Researcher: The target is a glutaredoxin domain-containing protein from Actinomycetes: MVAPRMRTVPVAIYGHRWCGITQLIRRALDRAGIGYDYVDLDEHPSVYSRLEALTSGRLRTPVVHIDGEWLMEPSLRQVQAVLARHGVRL

The starting nanobody, numbered sequentially along the chain, is: EVQLQASGGGLVQAGGSLRLSCAASRSILSFLSMGWYRQAPGKQRELVASIAIGDIIKYPDSVKGRFAISRDNAENTVYLQMNSLKPEDTAVYYCNTVDANLEDFWGQGTQVTVSS

Modeller: All structures and binding effects here are computed, not measured.

Researcher: Binder K58, in CDR2, only grazes target S56. Is K58N predicted to bind more tightly than the starting design?

Modeller: Yes, more tightly, so it becomes the baseline. N58 packs against S56 and hydrogen-bonds to it. A short amide probably suits this loop serine better than a long, flexible lysine.

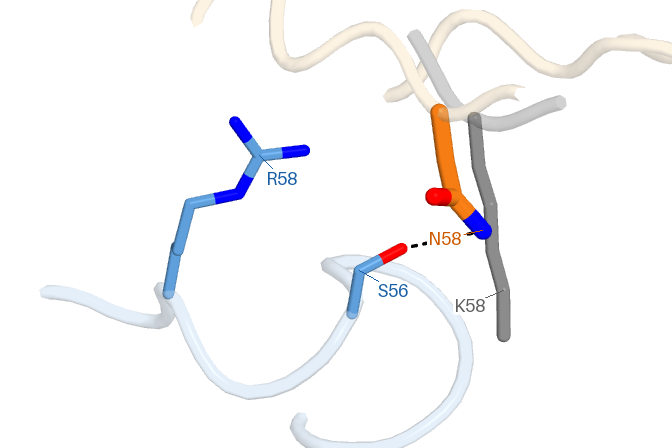
K58N near target S56 and R58, with the old side chain gray, the new one orange and target residues blue. In every panel, a dashed line is a polar contact in that particular model; some don't hold up in repeat predictions, and the text doesn't count them.

Researcher: Binder L29, in CDR1, brushes target G68, E69 and W70. Does predicted binding go down with L29R?

Modeller: No, it stays about level, and the baseline keeps leucine. R29 packs against E69 and forms a salt bridge, which may gain little because both charges must shed water.

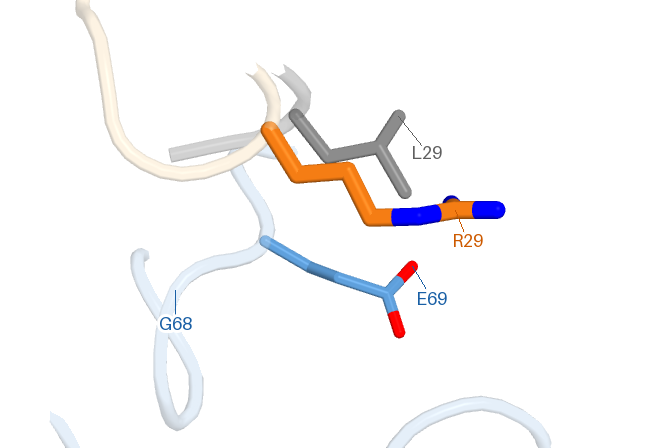
L29R near target G68 and E69.

Researcher: Binder V98, in CDR3, rests on the target's helical L54. Verdict on V98W?

Modeller: Strongly detrimental in the prediction. No reliable binding arrangement emerges, perhaps because tryptophan is too bulky to fit against the helix.

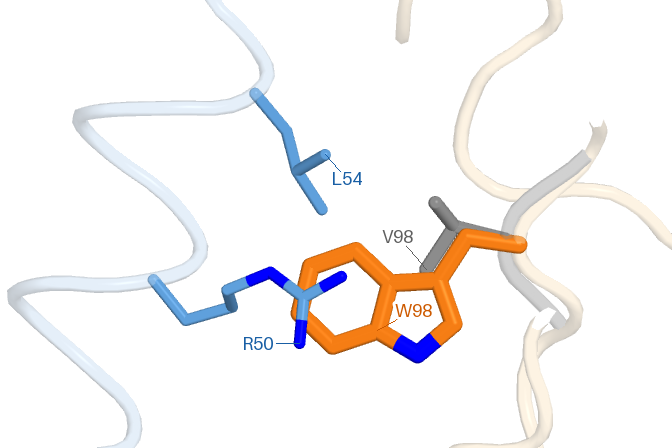
V98W laid onto the earlier design's pose, near target R50 and L54.

Researcher: Binder G54, in CDR2, skims target M72, and D104, in CDR3, forms a salt bridge with target R50. What's the likely effect of G54L/D104R?

Modeller: Likely a large loss in binding, with the binder's placement uncertain. R104 could repel R50, and leucine could strain a turn that needs glycine, but their effects can't be separated.

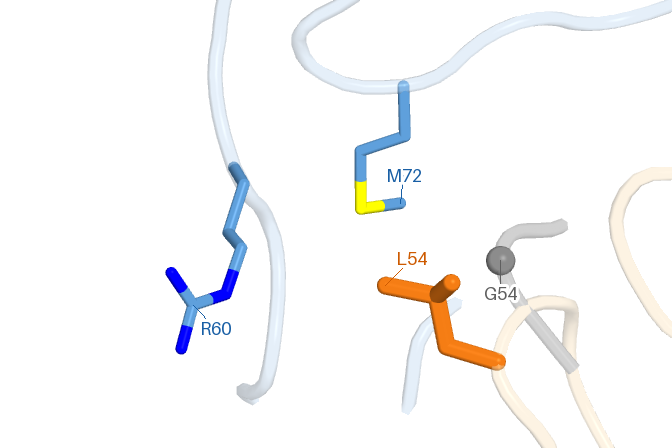
G54L near target R60 and M72.

Researcher: Binder I57, in CDR2, makes a backbone hydrogen bond to target R58. Does I57V reduce the predicted hold?

Modeller: No, the hold is essentially unaffected, and isoleucine stays. V57 makes the same backbone bond, so the missing methyl group probably matters little.

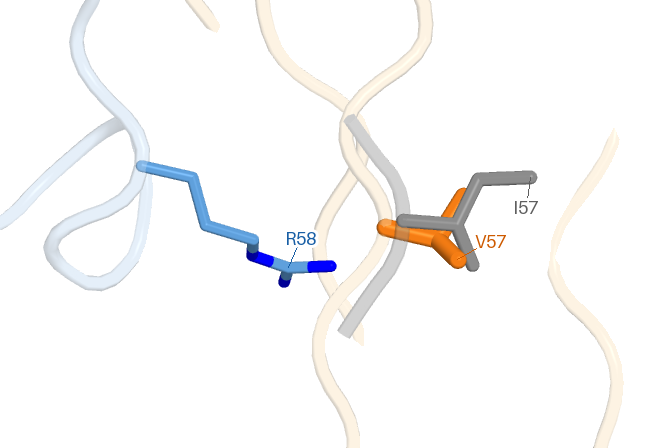
I57V near target R58.

Researcher: Binder A100, in CDR3, lies against target W70, while D104 pairs with target R50. Should A100T/D104E bind more tightly than the baseline?

Modeller: No, far less tightly in the prediction. T100 touches H65 and W70, and E104 keeps the salt bridge. However, two backbone hydrogen bonds disappear: binder S30 to target W70, and binder L102 to target R50. Either mutation might shift the loops.

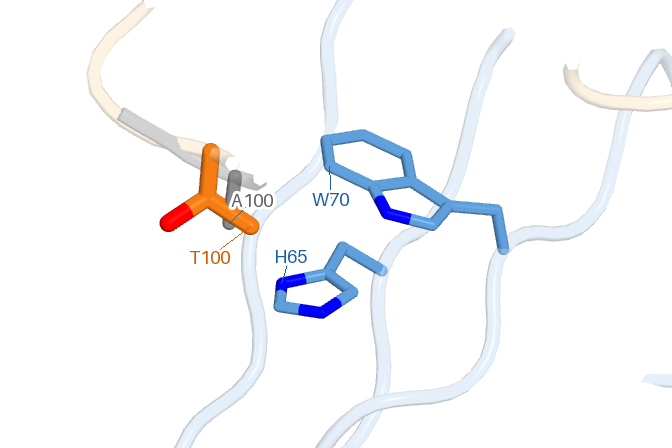
A100T near target H65 and W70.

Researcher: Does predicted binding drop with A100F alone, replacing that alanine beside target W70?

Modeller: Yes, it drops. F100 packs on W70 and its backbone bonds to target Y14, but binder L102 again loses its bond to R50. The rigid ring may displace CDR3.

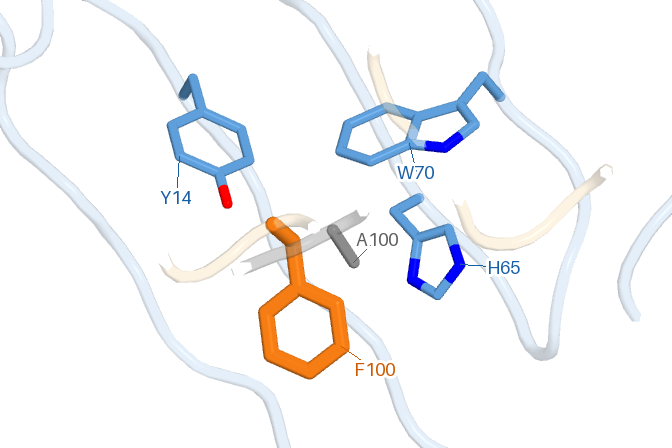
A100F near target Y14, H65 and W70.

Researcher: In CDR1, binder F31 grazes target W70, and L32 nestles against target L51, L54 and W70. Verdict on F31L/L32G?

Modeller: Predicted to be very detrimental, with no dependable model of the complex. Glycine presumably leaves that hydrophobic patch uncovered, though F31L may contribute.

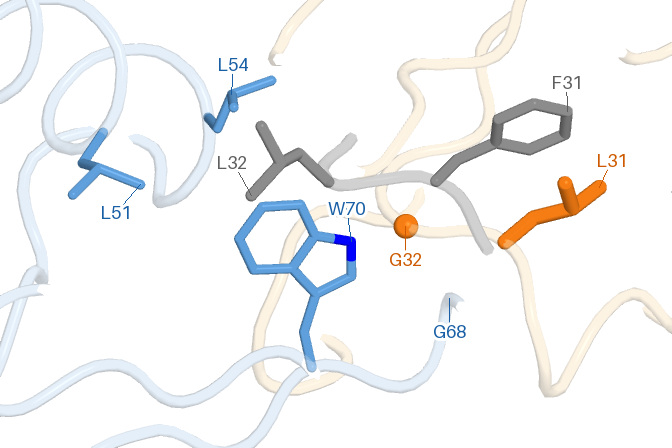
F31L/L32G near target L51, L54, G68 and W70.

Researcher: What's the likely effect of L32F on that leucine's patch of target L51, L54 and W70?

Modeller: Likely a gain in binding, and this becomes the baseline. F32 keeps those contacts and reaches T55, probably filling the space between helix and strand better. CDR3 adjusts too: binder A100 trades W70 for H65, and L102 trades packing on V47 and R50 for L51.

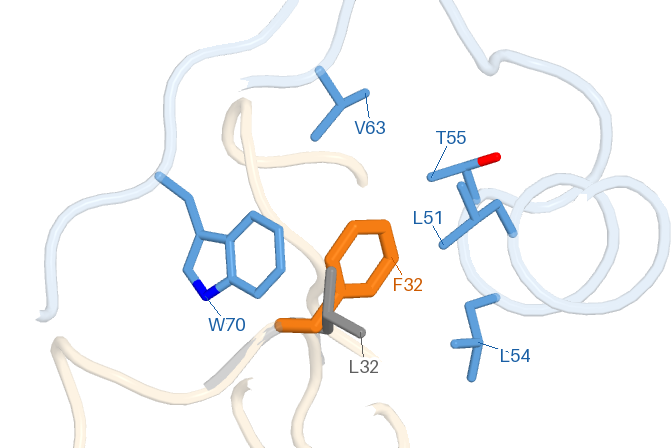
L32F near target L51, L54, T55, V63 and W70.

Researcher: Binder L29 brushes target G68 and W70, and S30 makes a backbone hydrogen bond to W70. Does L29Y/S30G weaken the modelled hold?

Modeller: Yes, greatly. Yet Y29 packs against and hydrogen-bonds to target E69, and G30 still bonds to W70. The contacts don't explain the loss, although glycine might loosen CDR1.

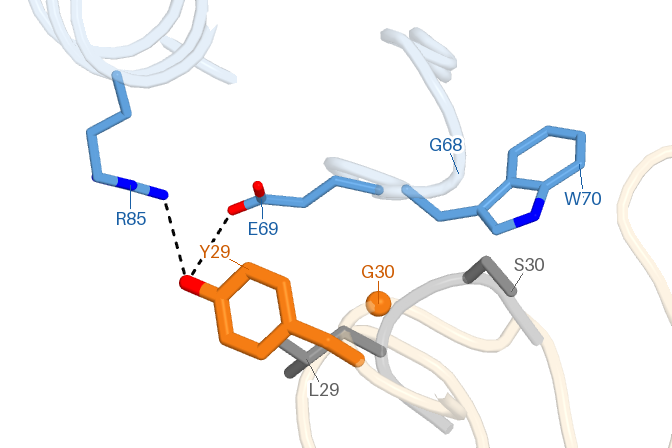
L29Y/S30G near target G68, E69, W70 and R85, with the old binder laid onto the new pose.

Researcher: Take that same serine, bonded to target W70. Is S30Y expected to bind more tightly than the baseline?

Modeller: No, less tightly. Y30 keeps the backbone bond and adds packing on target G68 and E69. Added contact need not help, and the cause here is unclear.

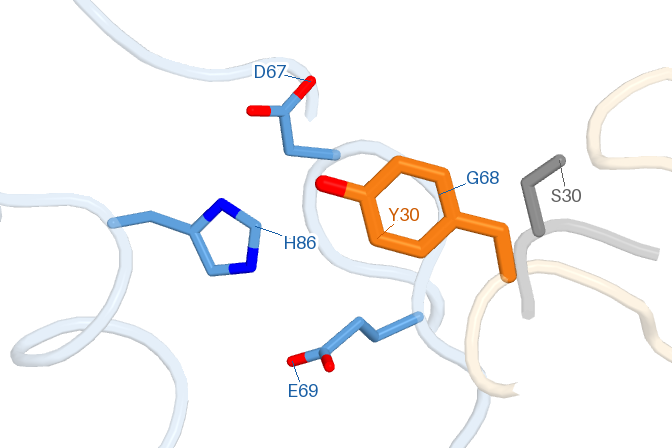
S30Y near target D67, G68, E69 and H86.

Researcher: Binder I53, in CDR2, sits on target strand residues V63 and W70. Does computed binding fall with I53Y?

Modeller: Yes, sharply. Y53 hydrogen-bonds to W70's backbone and touches W70, L71 and M72, but leaves V63. Binder S30 loses its bond to W70, and binder I56 loses M72. The longer, polar-tipped ring probably crowds out its neighbours.

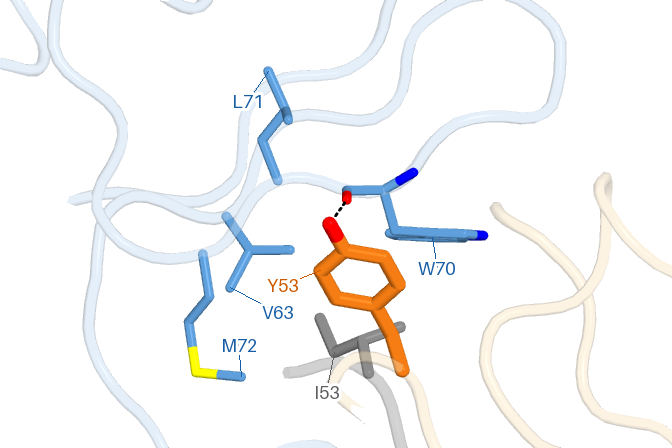
I53Y near target V63, W70, L71 and M72.

Researcher: Binder I56, also in CDR2, contacts target T55, R58 and M72. Verdict on I56V?

Modeller: Detrimental, by prediction. V56 keeps T55 and R58 but no longer reaches M72. Unlike at binder position 57, isoleucine's extra methyl seems to provide useful packing.

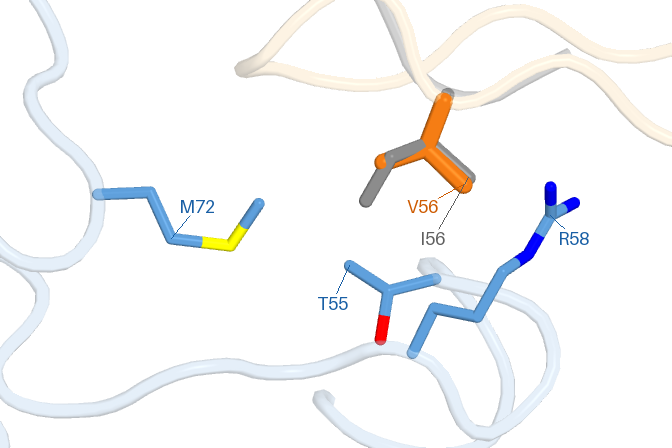
I56V near target T55, R58 and M72.

Researcher: Binder F31 skims target W70, while F32 covers target L51, L54, T55 and W70. What's the likely effect of F31Y/F32L?

Modeller: Likely a large loss. Y31 remains marginal, L32 misses T55, and binder L102 loses both its R50 bond and its L51 contact. Undoing L32F plausibly explains part of this, but F31Y's share is unknown.

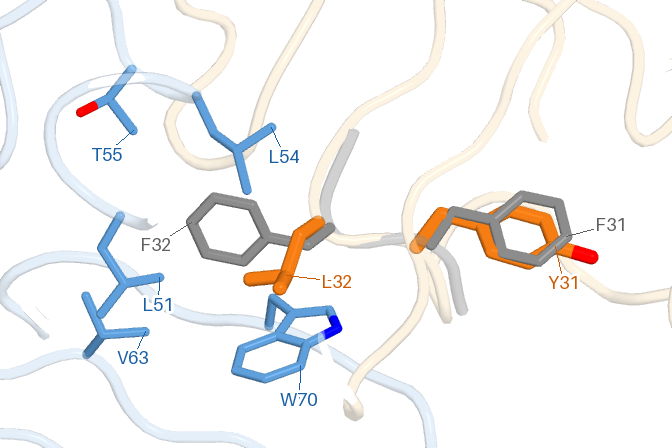
F31Y/F32L near target L51, L54, T55, V63 and W70.

Researcher: Binder L29 lightly touches target G68 and W70, and A100 rests on target H65. Does L29Q/A100Q reduce the predicted hold?

Modeller: No, the modelled hold becomes firmer, and both mutations enter the baseline. Q29 only grazes G68, E69 and W70, while Q100 still packs on H65. These similar contacts leave the gain unexplained, and neither glutamine can be credited alone.

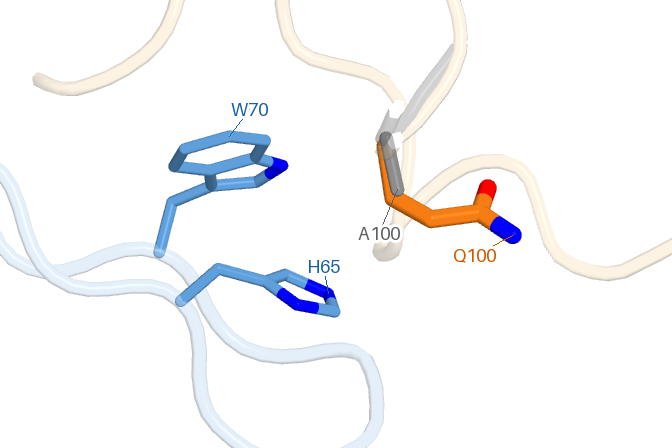
A100Q near target H65 and W70.

Researcher: Binder L102, in CDR3, packs against target Y14 and L51, and its backbone bonds to target R50. Is L102K predicted to bind more tightly than the baseline?

Modeller: No, far less tightly. K102 merely brushes R50, and binder N58 loses its bond to S56, although Q100 gains a bond to H65. Lysine's charge probably suits neither the hydrophobic patch nor the nearby arginine.

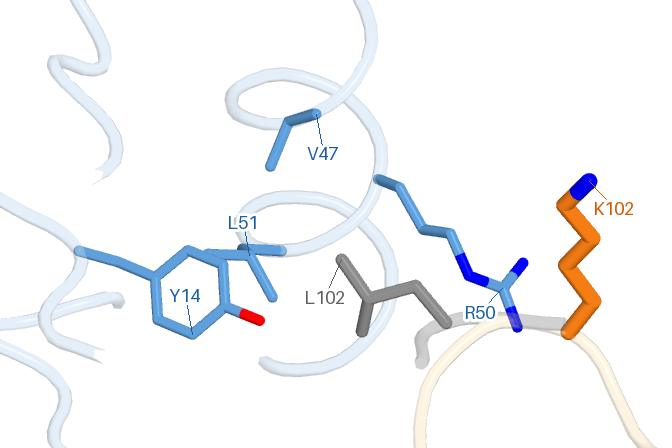
L102K near target Y14, V47, R50 and L51.

Researcher: Which design is best overall?

Modeller: The one carrying L29Q/L32F/K58N/A100Q, predicted to bind far better than the start, with a confidently modelled interface: EVQLQASGGGLVQAGGSLRLSCAASRSIQSFFSMGWYRQAPGKQRELVASIAIGDIINYPDSVKGRFAISRDNAENTVYLQMNSLKPEDTAVYYCNTVDQNLEDFWGQGTQVTVSS

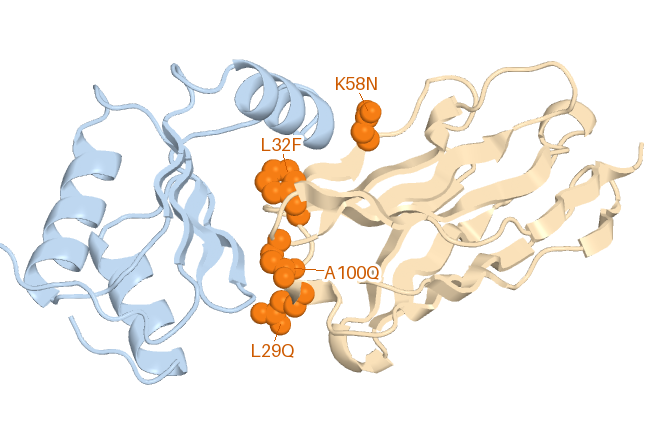
The final complex, with the target pale blue, the binder pale orange and side chains that differ from the start as orange spheres.

Researcher: What does this target want from a binder?

Modeller: The predictions favor well-fitted hydrophobic side chains over its helix and strands. That means binder F32 on target L51, L54, T55 and W70, I53 on V63, W70 and M72, I56 reaching M72, compact V98 on L54, and L102 on Y14 and L51.

Around that core, they favor a short amide at binder 58 for target S56, and the glutamine pair at binder 29 and 100. The best design also keeps D104's salt bridge to target R50, and backbone bonds from binder S30, I57 and L102 to target W70, R58 and R50, respectively.

They disfavor the aromatic replacements tried at binder 30, 53, 98 and 100, smaller side chains at 32 or 56, and lysine at 102. Positive charge at 104 is suspect, though it appears only in a double mutant. Above all, they suggest avoiding new contacts that come at the cost of those backbone bonds.